# Designing an antibody against a 2Fe-2S cluster binding protein

How can a binder cover a surface where positive charges lie among hydrophobic side chains and exposed backbone? Burying a polar group strips away its water, and that cost has to be repaid with a suitable partner. This was the problem posed by a site on a 2Fe-2S iron-sulfur cluster binding domain-containing protein from Bacillales.

Target sequence, possibly a single domain of the protein: MAKIQFQTSGKVVEFEAGVETNLLASAIRNNAELPYKCGGGLCGTCKIHVEEGAENLTKIRKHETHRLTEEQLANGYRLACMSFATGDVKVTWDGNVKVKENAKLKAHWESK

The starting antibody Fv: VH: EVQLQESGPGLVQPSQSLSITCTVSGFSLSFYVVHWVRQSPGKGLEWLGVIDGSGTTVYNAAFISRLSISKDNSKSQVFFKMNSLQTNDTAIYFCVRDTMFEGLPEYWGQGTLVTVSA VL: DVLMTQTPLSLPVSLGDQASISCRSSQTLLDINGESDLEWYLQKPGQSPKLLIYKASNRASGVPDRFSGSGSGTDFTLKISRVEAADLGVYYCFQSGKFPYTFGGGTKLEIK

Co-folded model of the target and the binder:
């Protein structure tokens, strides 16, 4: 078993090691309070900082490179909607970011 | 089944504005990026811009002064508007859904021909 | 803007021949992961373009293995090992790494 630690909210999610698990979908399913506005990756609302376990995330995706600078990416910033964990990972985000819940978008991510 | 269909005016006079509606089905505009691409004899295929699920846009700088992309998620429609058309804007205009995680134009509409002629 | 140059402009073939199409970019297409943001599309007469190859060498879903892409950085090749009638049309290379995204000028694959 592997763990995603959503440190900003204090939620810890267990999953099967080696099975790619989308960070945003996992956060939404487990009420980890990670902010999000879209599924397209251009808005940047689901920005996280990887505190530990960056080697256990899938490679940086195109929309991340359009929204995050090379410096931000090198310093451990990712977009949760574009990131999948395969092993232990610990993430934080700006706790001051608040987004009104969208029921259709929530249901979409919960299905992932 | 993912489908996109463009609906435009066909014929436009020079200096007028172009409006095209892209109606989508089989996916939600809240979740996917939609690209706009045109194809003309003079310039071939040109990428014009995108709109994502939140309404965030990125435009090709060559068109940014006269191009506006917007949408209505509840109607499953994306709106393309371009001002100050000239004859070299004659082209087939496409809306295209990208892949969710790879960021690539994948599902193309049939395209709509826009002719700019006096 | 990244300029995409395709050669040849027209490629006459007999059915069953091997075909080879070249694409060169004015700037490197290597991304942060060391992959190249280069795609190949086929537009058959009267149809919209269809994705064949992404990231220089990966076949899109449903694309036969007689299509292969190769190359990295600035120089890329699409090969068709045994041309069939269904393969005729115009092939475009496309870069998806830097805004604005840009297409090559096209290569028309046609019967001798």
């Amino acid at each position: 078993m592997a763990k995603i630690q959503f440190q900003t909210s204090g939620k810890v999610v267990e999953f099967e090691a080696g099975v790619e698990t989308n960070l945003l979908a996992s956060a939404i399913r487990n009420n980890a309070e990670l902010p999000y506005k879209c599924g397209g990756g251009l808005c940047g609302t689901c920005k996280i900082h990887v505190e530990e376990g960056a080697e256990n995330l899938t490679k940086i995706r195109k929309h991340e490179t359009h929204r995050l600078t090379e410096e931000q990416l090198a310093n451990g910033y990712r977009l949760a909607c574009m990131s999948f964990a395969t092993g232990d990972v610990k993430v934080t985000w700006d706790g001051n970011v608040k987004v009104k819940e969208n029921a259709k978008l929530k249901a979409h991510w919960e299905s992932k | 089944e993912v489908q996109l269909q463009e609906s435009g005016p066909g014929l436009v006079q020079p200096s007028q504005s172009l409006s095209i509606t892209c109606t989508v089905s089989g996916f939600s505009l809240s979740f996917y990026v939609v690209h706009w691409v045109r194809q003309s004899p003079g310039k071939g295929l040109e990428w014009l811009g995108v709109i994502d699920g939140s309404g965030t846009t990125v435009y090709n700088a060559a068109f940014i002064s006269r191009l506006s992309i917007s949408k209505d998620n509840s109607k499953s429609q994306v709106f393309f508007k371009m001002n100050s058309l000239q004859t070299n804007d004659t082209a087939i205009y496409f809306c295209v859904r990208d892949t969710m995680f790879e960021g690539l134009p994948e599902y193309w509409g049939q395209g709509t021909l826009v002719t700019v002629s006096a | 803007d990244v300029l995409m140059t395709q050669t040849p402009l027209s490629l006459p073939v007999s059915l069953g021949d091997q075909a080879s199409i070249s694409c060169r970019s004015s700037q490197t297409l290597l991304d942060i992961n060391g992959e190249s943001d280069l795609e190949w599309y086929l537009q058959k007469p009267g149809q919209s373009p269809k994705l064949l190859i992404y990231k220089a060498s990966n076949r899109a879903s449903g694309v036969p293995d007689r299509f292969s892409g190769s190359g990295s950085g600035t120089d890329f090749t699409l090969k068709i090992s045994r041309v069939e009638a269904a393969d005729l049309g115009v092939y475009y290379c496309f870069q998806s790494g830097k805004f604005p995204y840009t297409f090559g000028g096209g290569t028309k694959l046609e019967i001798k």

All structures and outcomes described here were predicted by a model, and none came from experiment.

Numbering runs sequentially along each chain, without an antibody numbering scheme. Binder residues are labelled heavy or light, and the rest belong to the target. Each mutant was built from and compared with the parent, meaning the best design up to that point.

## 1. Light Asn33Val and light Phe99Tyr

The mutant carrying light Asn33Val and light Phe99Tyr was predicted to bind the target far worse than the parent.

Light Asn33, in CDR-L1, had rested against Lys59 and hydrogen-bonded to the backbone of Ile60, while light Phe99, in CDR-L3, had lain against His66. The mutant could not be placed reliably on the target, so its contacts were unknown. Valine has no side-chain hydrogen-bonding group, which suggested a cause, but the two mutations could not be judged separately. Both were dropped.

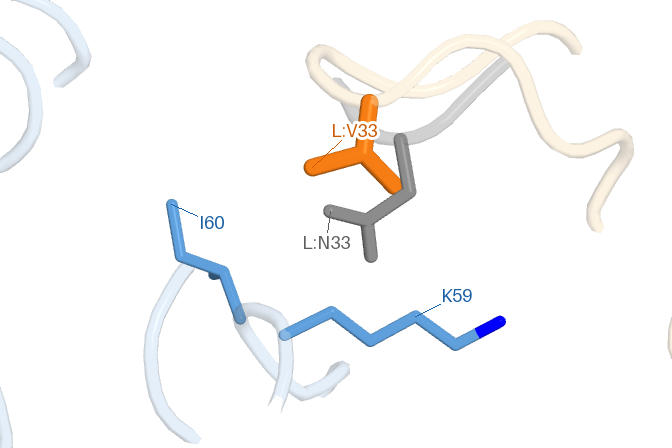
Light Asn33Val beside Lys59 and Ile60, with the old side chain in gray, the new one in orange and target residues in blue. Each close-up shows one of several predicted models, with close polar atoms joined by dashes; a bond that most other predictions lack is treated as absent in the text.

## 2. Heavy Val58Asp

Heavy Val58Asp appeared to raise predicted affinity.

The valine, in CDR-H2, had made no lasting contact with the target, whereas aspartate formed a salt bridge with Arg67. The gain probably came from pairing a previously idle position with a nearby positive charge. This mutant became the parent.

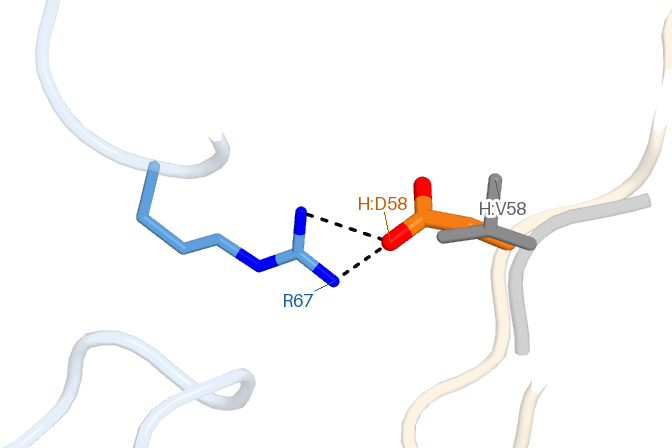
Heavy Val58Asp with the target's Arg67.

## 3. Heavy Phe31Lys and heavy Leu104Met

With heavy Phe31Lys and heavy Leu104Met, computed affinity went down.

Heavy Phe31, in CDR-H1, had covered Lys104, Leu105 and His108. Lysine kept only the His108 contact and brought its positive charge close to Lys112. In CDR-H3, heavy Leu104 had leaned on Lys62, which methionine only grazed, although light Asp37 now packed against that lysine. Repulsion and poorer packing were both plausible causes, and neither mutation was kept.

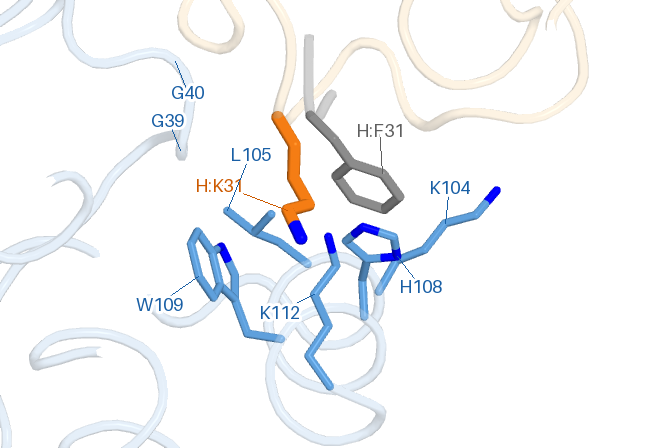
Heavy Phe31Lys among target residues including Lys104, Leu105, His108 and Lys112.

## 4. Light Asn33Phe

The light Asn33Phe mutant was modelled as a far weaker binder than the parent.

No dependable binding pose emerged, and this time the loss could be assigned to light position 33 alone. Like valine, phenylalanine cannot offer a side-chain hydrogen bond to the Ile60 backbone, so the shared defect may have been a polar group left without its partner. The asparagine stayed.

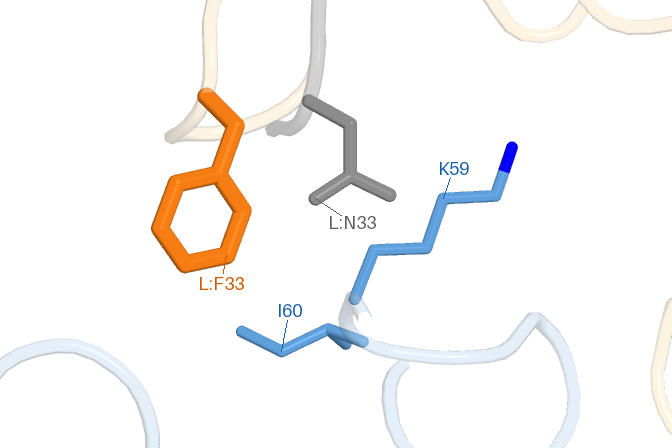
Light Asn33Phe near Lys59 and Ile60 of the target.

## 5. Light Glu35Asp

Light Glu35Asp seemed to leave predicted affinity about where it was.

The CDR-L1 glutamate had both packed against Lys59 and formed a salt bridge with it. Aspartate, one methylene shorter, gave up the packing but kept the bridge, suggesting that the extra length added little. The parent was retained.

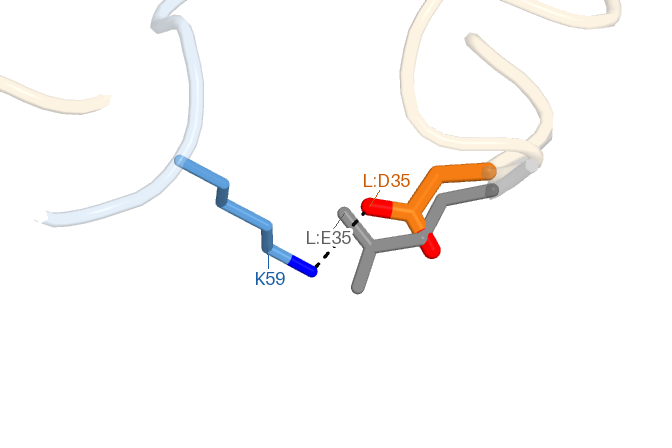
Light Glu35Asp with the target's Lys59.

## 6. Heavy Gly53Asn

After heavy Gly53Asn, the affinity prediction fell.

The CDR-H2 glycine had only brushed Cys38. Asparagine packed against that cysteine, but heavy Val33 lost its contact with Gly40. A side chain here may have nudged the antibody away from the target's glycine-rich loop, so that a contact made in one place cost a contact in another. The mutation was discarded.

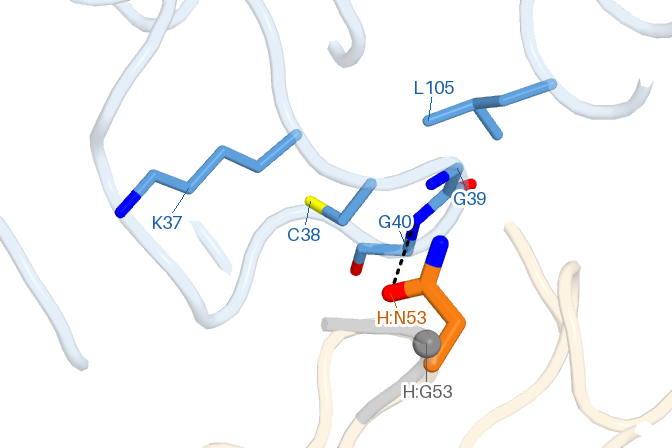
Heavy Gly53Asn beside target residues including Cys38, Gly39 and Gly40.

## 7. Light Gly97Asp and light Phe99Ile

The combination of light Gly97Asp and light Phe99Ile gave a poorer predicted binder than the parent.

Both positions lay in CDR-L3. The glycine had grazed His66, and aspartate found no stable partner. Isoleucine still packed against His66, as phenylalanine had. These small contact changes did not clearly explain the decline or show which mutation caused it. Neither was carried forward.

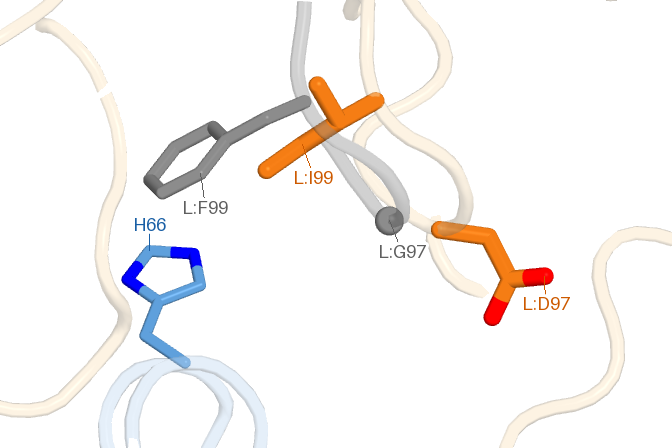
Light Phe99Ile and light Gly97Asp with the target's His66.

## 8. Heavy Leu104Ile and light Asn33Leu

Together, heavy Leu104Ile and light Asn33Leu appeared to leave computed affinity far lower.

The parent's residues had contacted Lys62 and the Lys59–Ile60 segment, respectively, but the mutant had no trustworthy pose. Leucine is close to asparagine in size and shape, so the result was consistent with a need for the amide itself at light position 33. The heavy-chain mutation might also have contributed, and both were dropped.

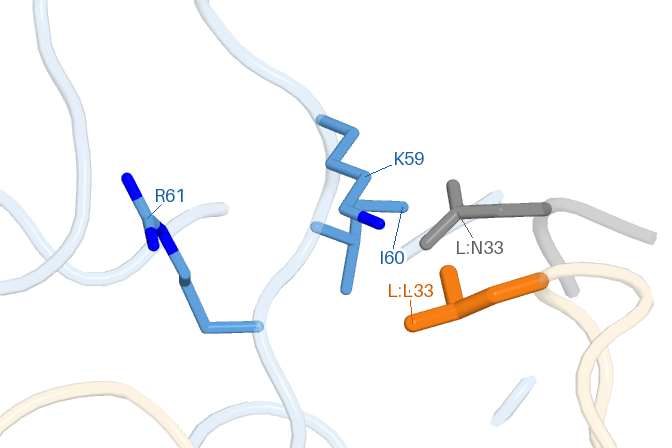
Light Asn33Leu near the target's Lys59, Ile60 and Arg61.

## 9. Heavy Ser54Asp

For heavy Ser54Asp, predicted affinity stayed roughly flat.

The CDR-H2 serine had rested on Lys37. Aspartate touched both Lys37 and Cys38, and heavy Asp52 gained packing and a hydrogen bond to the backbone of Gly40. The new carboxylate formed no salt bridge with Lys37, however, and the added contacts brought no evident benefit. The parent stood.

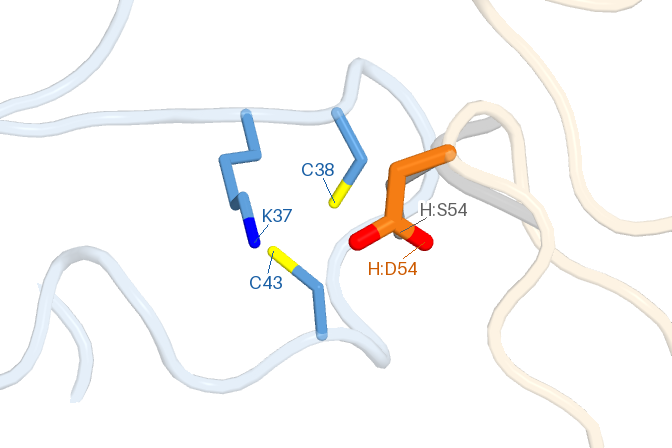
Heavy Ser54Asp with the target's Lys37, Cys38 and Cys43.

## 10. Heavy Ser54Gly

The heavy Ser54Gly mutant was expected to bind about as well as the parent.

Removing the side chain left only glancing contact with Lys37 and Cys38. Since serine, aspartate and glycine all fared alike, this side chain probably contributed little. Serine was kept.

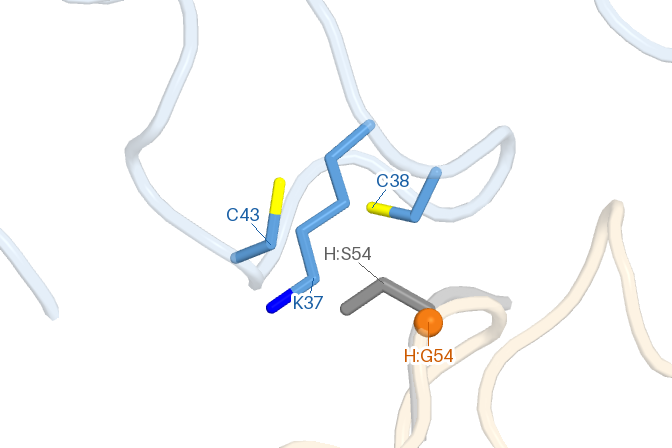
Heavy Ser54Gly with the target's Lys37, Cys38 and Cys43.

## 11. Light Asp37Ser

Light Asp37Ser seemed to make little difference to modelled affinity.

In CDR-L1, a salt bridge to Lys62 became a hydrogen bond to the same residue. A neutral polar partner apparently sufficed, perhaps because light Ser96 also hydrogen-bonded to that lysine in the parent. The mutation was not adopted.

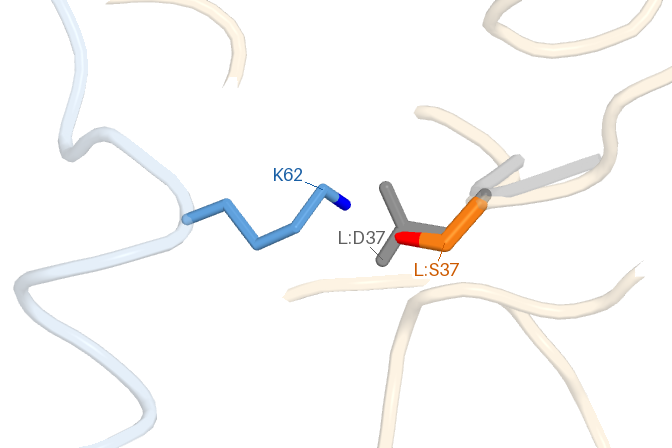
Light Asp37Ser with the target's Lys62.

## 12. Heavy Ser30Ile and heavy Phe31Met

With heavy Ser30Ile and heavy Phe31Met, predicted affinity rose sharply.

Heavy Ser30, in CDR-H1, had made a backbone-to-backbone hydrogen bond with Gly39. Isoleucine preserved it and added packing against Leu105 and His108. Methionine gave up the phenylalanine's contacts with Lys104 and Leu105, kept His108, and reached Gly39 and Trp109. Nearby, heavy Ser28 now packed against His108 and hydrogen-bonded to it.

A branched hydrophobe beside a flexible one probably fitted this helical patch more closely, and methionine, unlike the lysine tried earlier, brought no charge toward Lys112. Neither mutation was tried alone, so the credit belonged to the pair. This mutant became the parent.

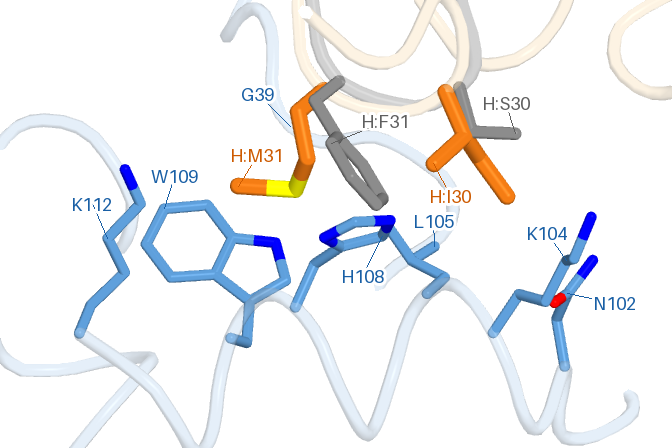
Heavy Phe31Met and heavy Ser30Ile among target residues including Gly39, Leu105, His108 and Trp109.

## 13. Heavy Ser28Leu and heavy Asp52Lys

The mutant with heavy Ser28Leu and heavy Asp52Lys was a far worse predicted binder than the parent.

Leucine lost the serine's hydrogen bond to His108 and hardly reached that residue. Heavy Asp52, in CDR-H2, had packed against Cys38 and Leu42 and hydrogen-bonded to the Cys43 backbone. Lysine kept only Leu42 and placed a positive charge near Arg67.

The salt bridge from heavy Asp58 to Arg67 also disappeared, as did the contacts of heavy Val33 with Gly40 and heavy Ser54 with Lys37, although heavy Met31 gained Leu105. The charge reversal could have driven this disruption, but its effect was not isolated. Both mutations were rejected.

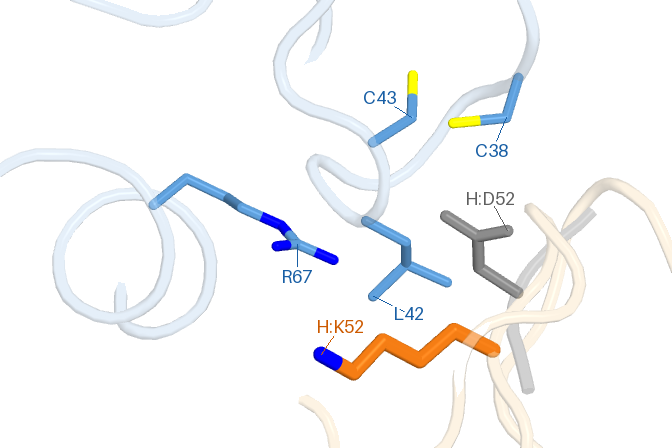
Heavy Asp52Lys with the target's Cys38, Leu42, Cys43 and Arg67.

## 14. Light Phe99Glu

Light Phe99Glu appeared to lower predicted affinity greatly.

Phenylalanine had lain against His66, whereas glutamate scarcely touched it and formed no salt bridge with neighbouring Arg67. Heavy Met31 also lost its contact with Gly39. The mutation probably exchanged useful nonpolar packing for an unpaired charge, and the parent was retained.

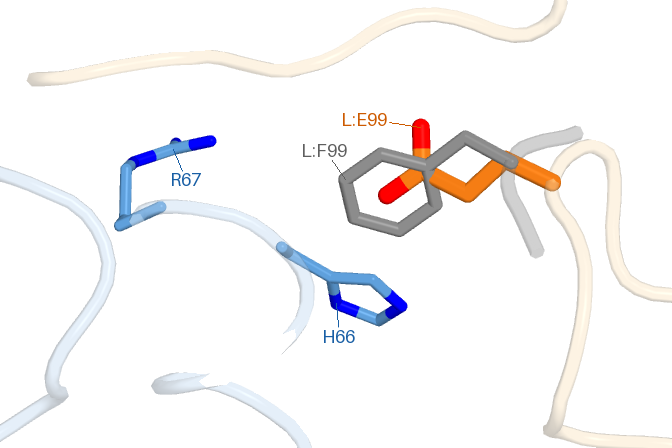
Light Phe99Glu with the target's His66 and Arg67.

## The final design

The best design was the twelfth mutant, which carried heavy Ser30Ile, heavy Phe31Met and heavy Val58Asp. It had a confidently modelled interface and was predicted to bind far better than the starting antibody.

Final sequence: VH: EVQLQESGPGLVQPSQSLSITCTVSGFSLIMYVVHWVRQSPGKGLEWLGVIDGSGTTDYNAAFISRLSISKDNSKSQVFFKMNSLQTNDTAIYFCVRDTMFEGLPEYWGQGTLVTVSA VL: DVLMTQTPLSLPVSLGDQASISCRSSQTLLDINGESDLEWYLQKPGQSPKLLIYKASNRASGVPDRFSGSGSGTDFTLKISRVEAADLGVYYCFQSGKFPYTFGGGTKLEIK

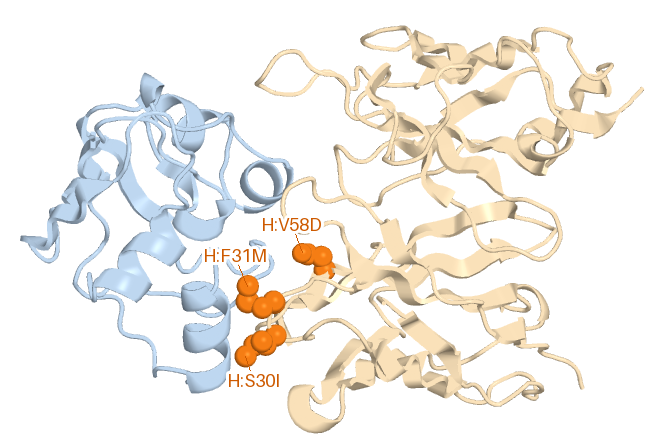
The whole final complex, with the target in pale blue, the binder in pale orange and the side chains that differ from the start as orange spheres.

## What the predictions favored

The predictions favored hydrophobic cover for Leu105, His108 and Trp109, supplied by heavy Ile30 and heavy Met31 together, and an acidic partner for Arg67 at heavy position 58. They also favored keeping the amide of light Asn33 at the Ile60 backbone, the ring of light Phe99 against His66, and glycine at heavy position 53. The hydrogen bonds from heavy Ser28 to His108 and from heavy Asp52 to Cys43 looked worth preserving, although they were only tested jointly.

The final interface also included heavy Phe101 against Arg61, Met82 and Phe84, heavy Glu102 paired with Arg61, light Ile32 against Ile60 and Leu73, and light Tyr101 bonded to His66. None of these was varied. There was latitude for either acid at light position 35, aspartate or serine at light position 37, and several small residues at heavy position 54.

The changes to avoid, by these predictions, were hydrophobic replacements for light Asn33, glutamate at light position 99 and, less certainly, lysines near Lys112 or Arg67. Although the site was rich in positive charge, an added acid improved predicted binding only where it formed a salt bridge.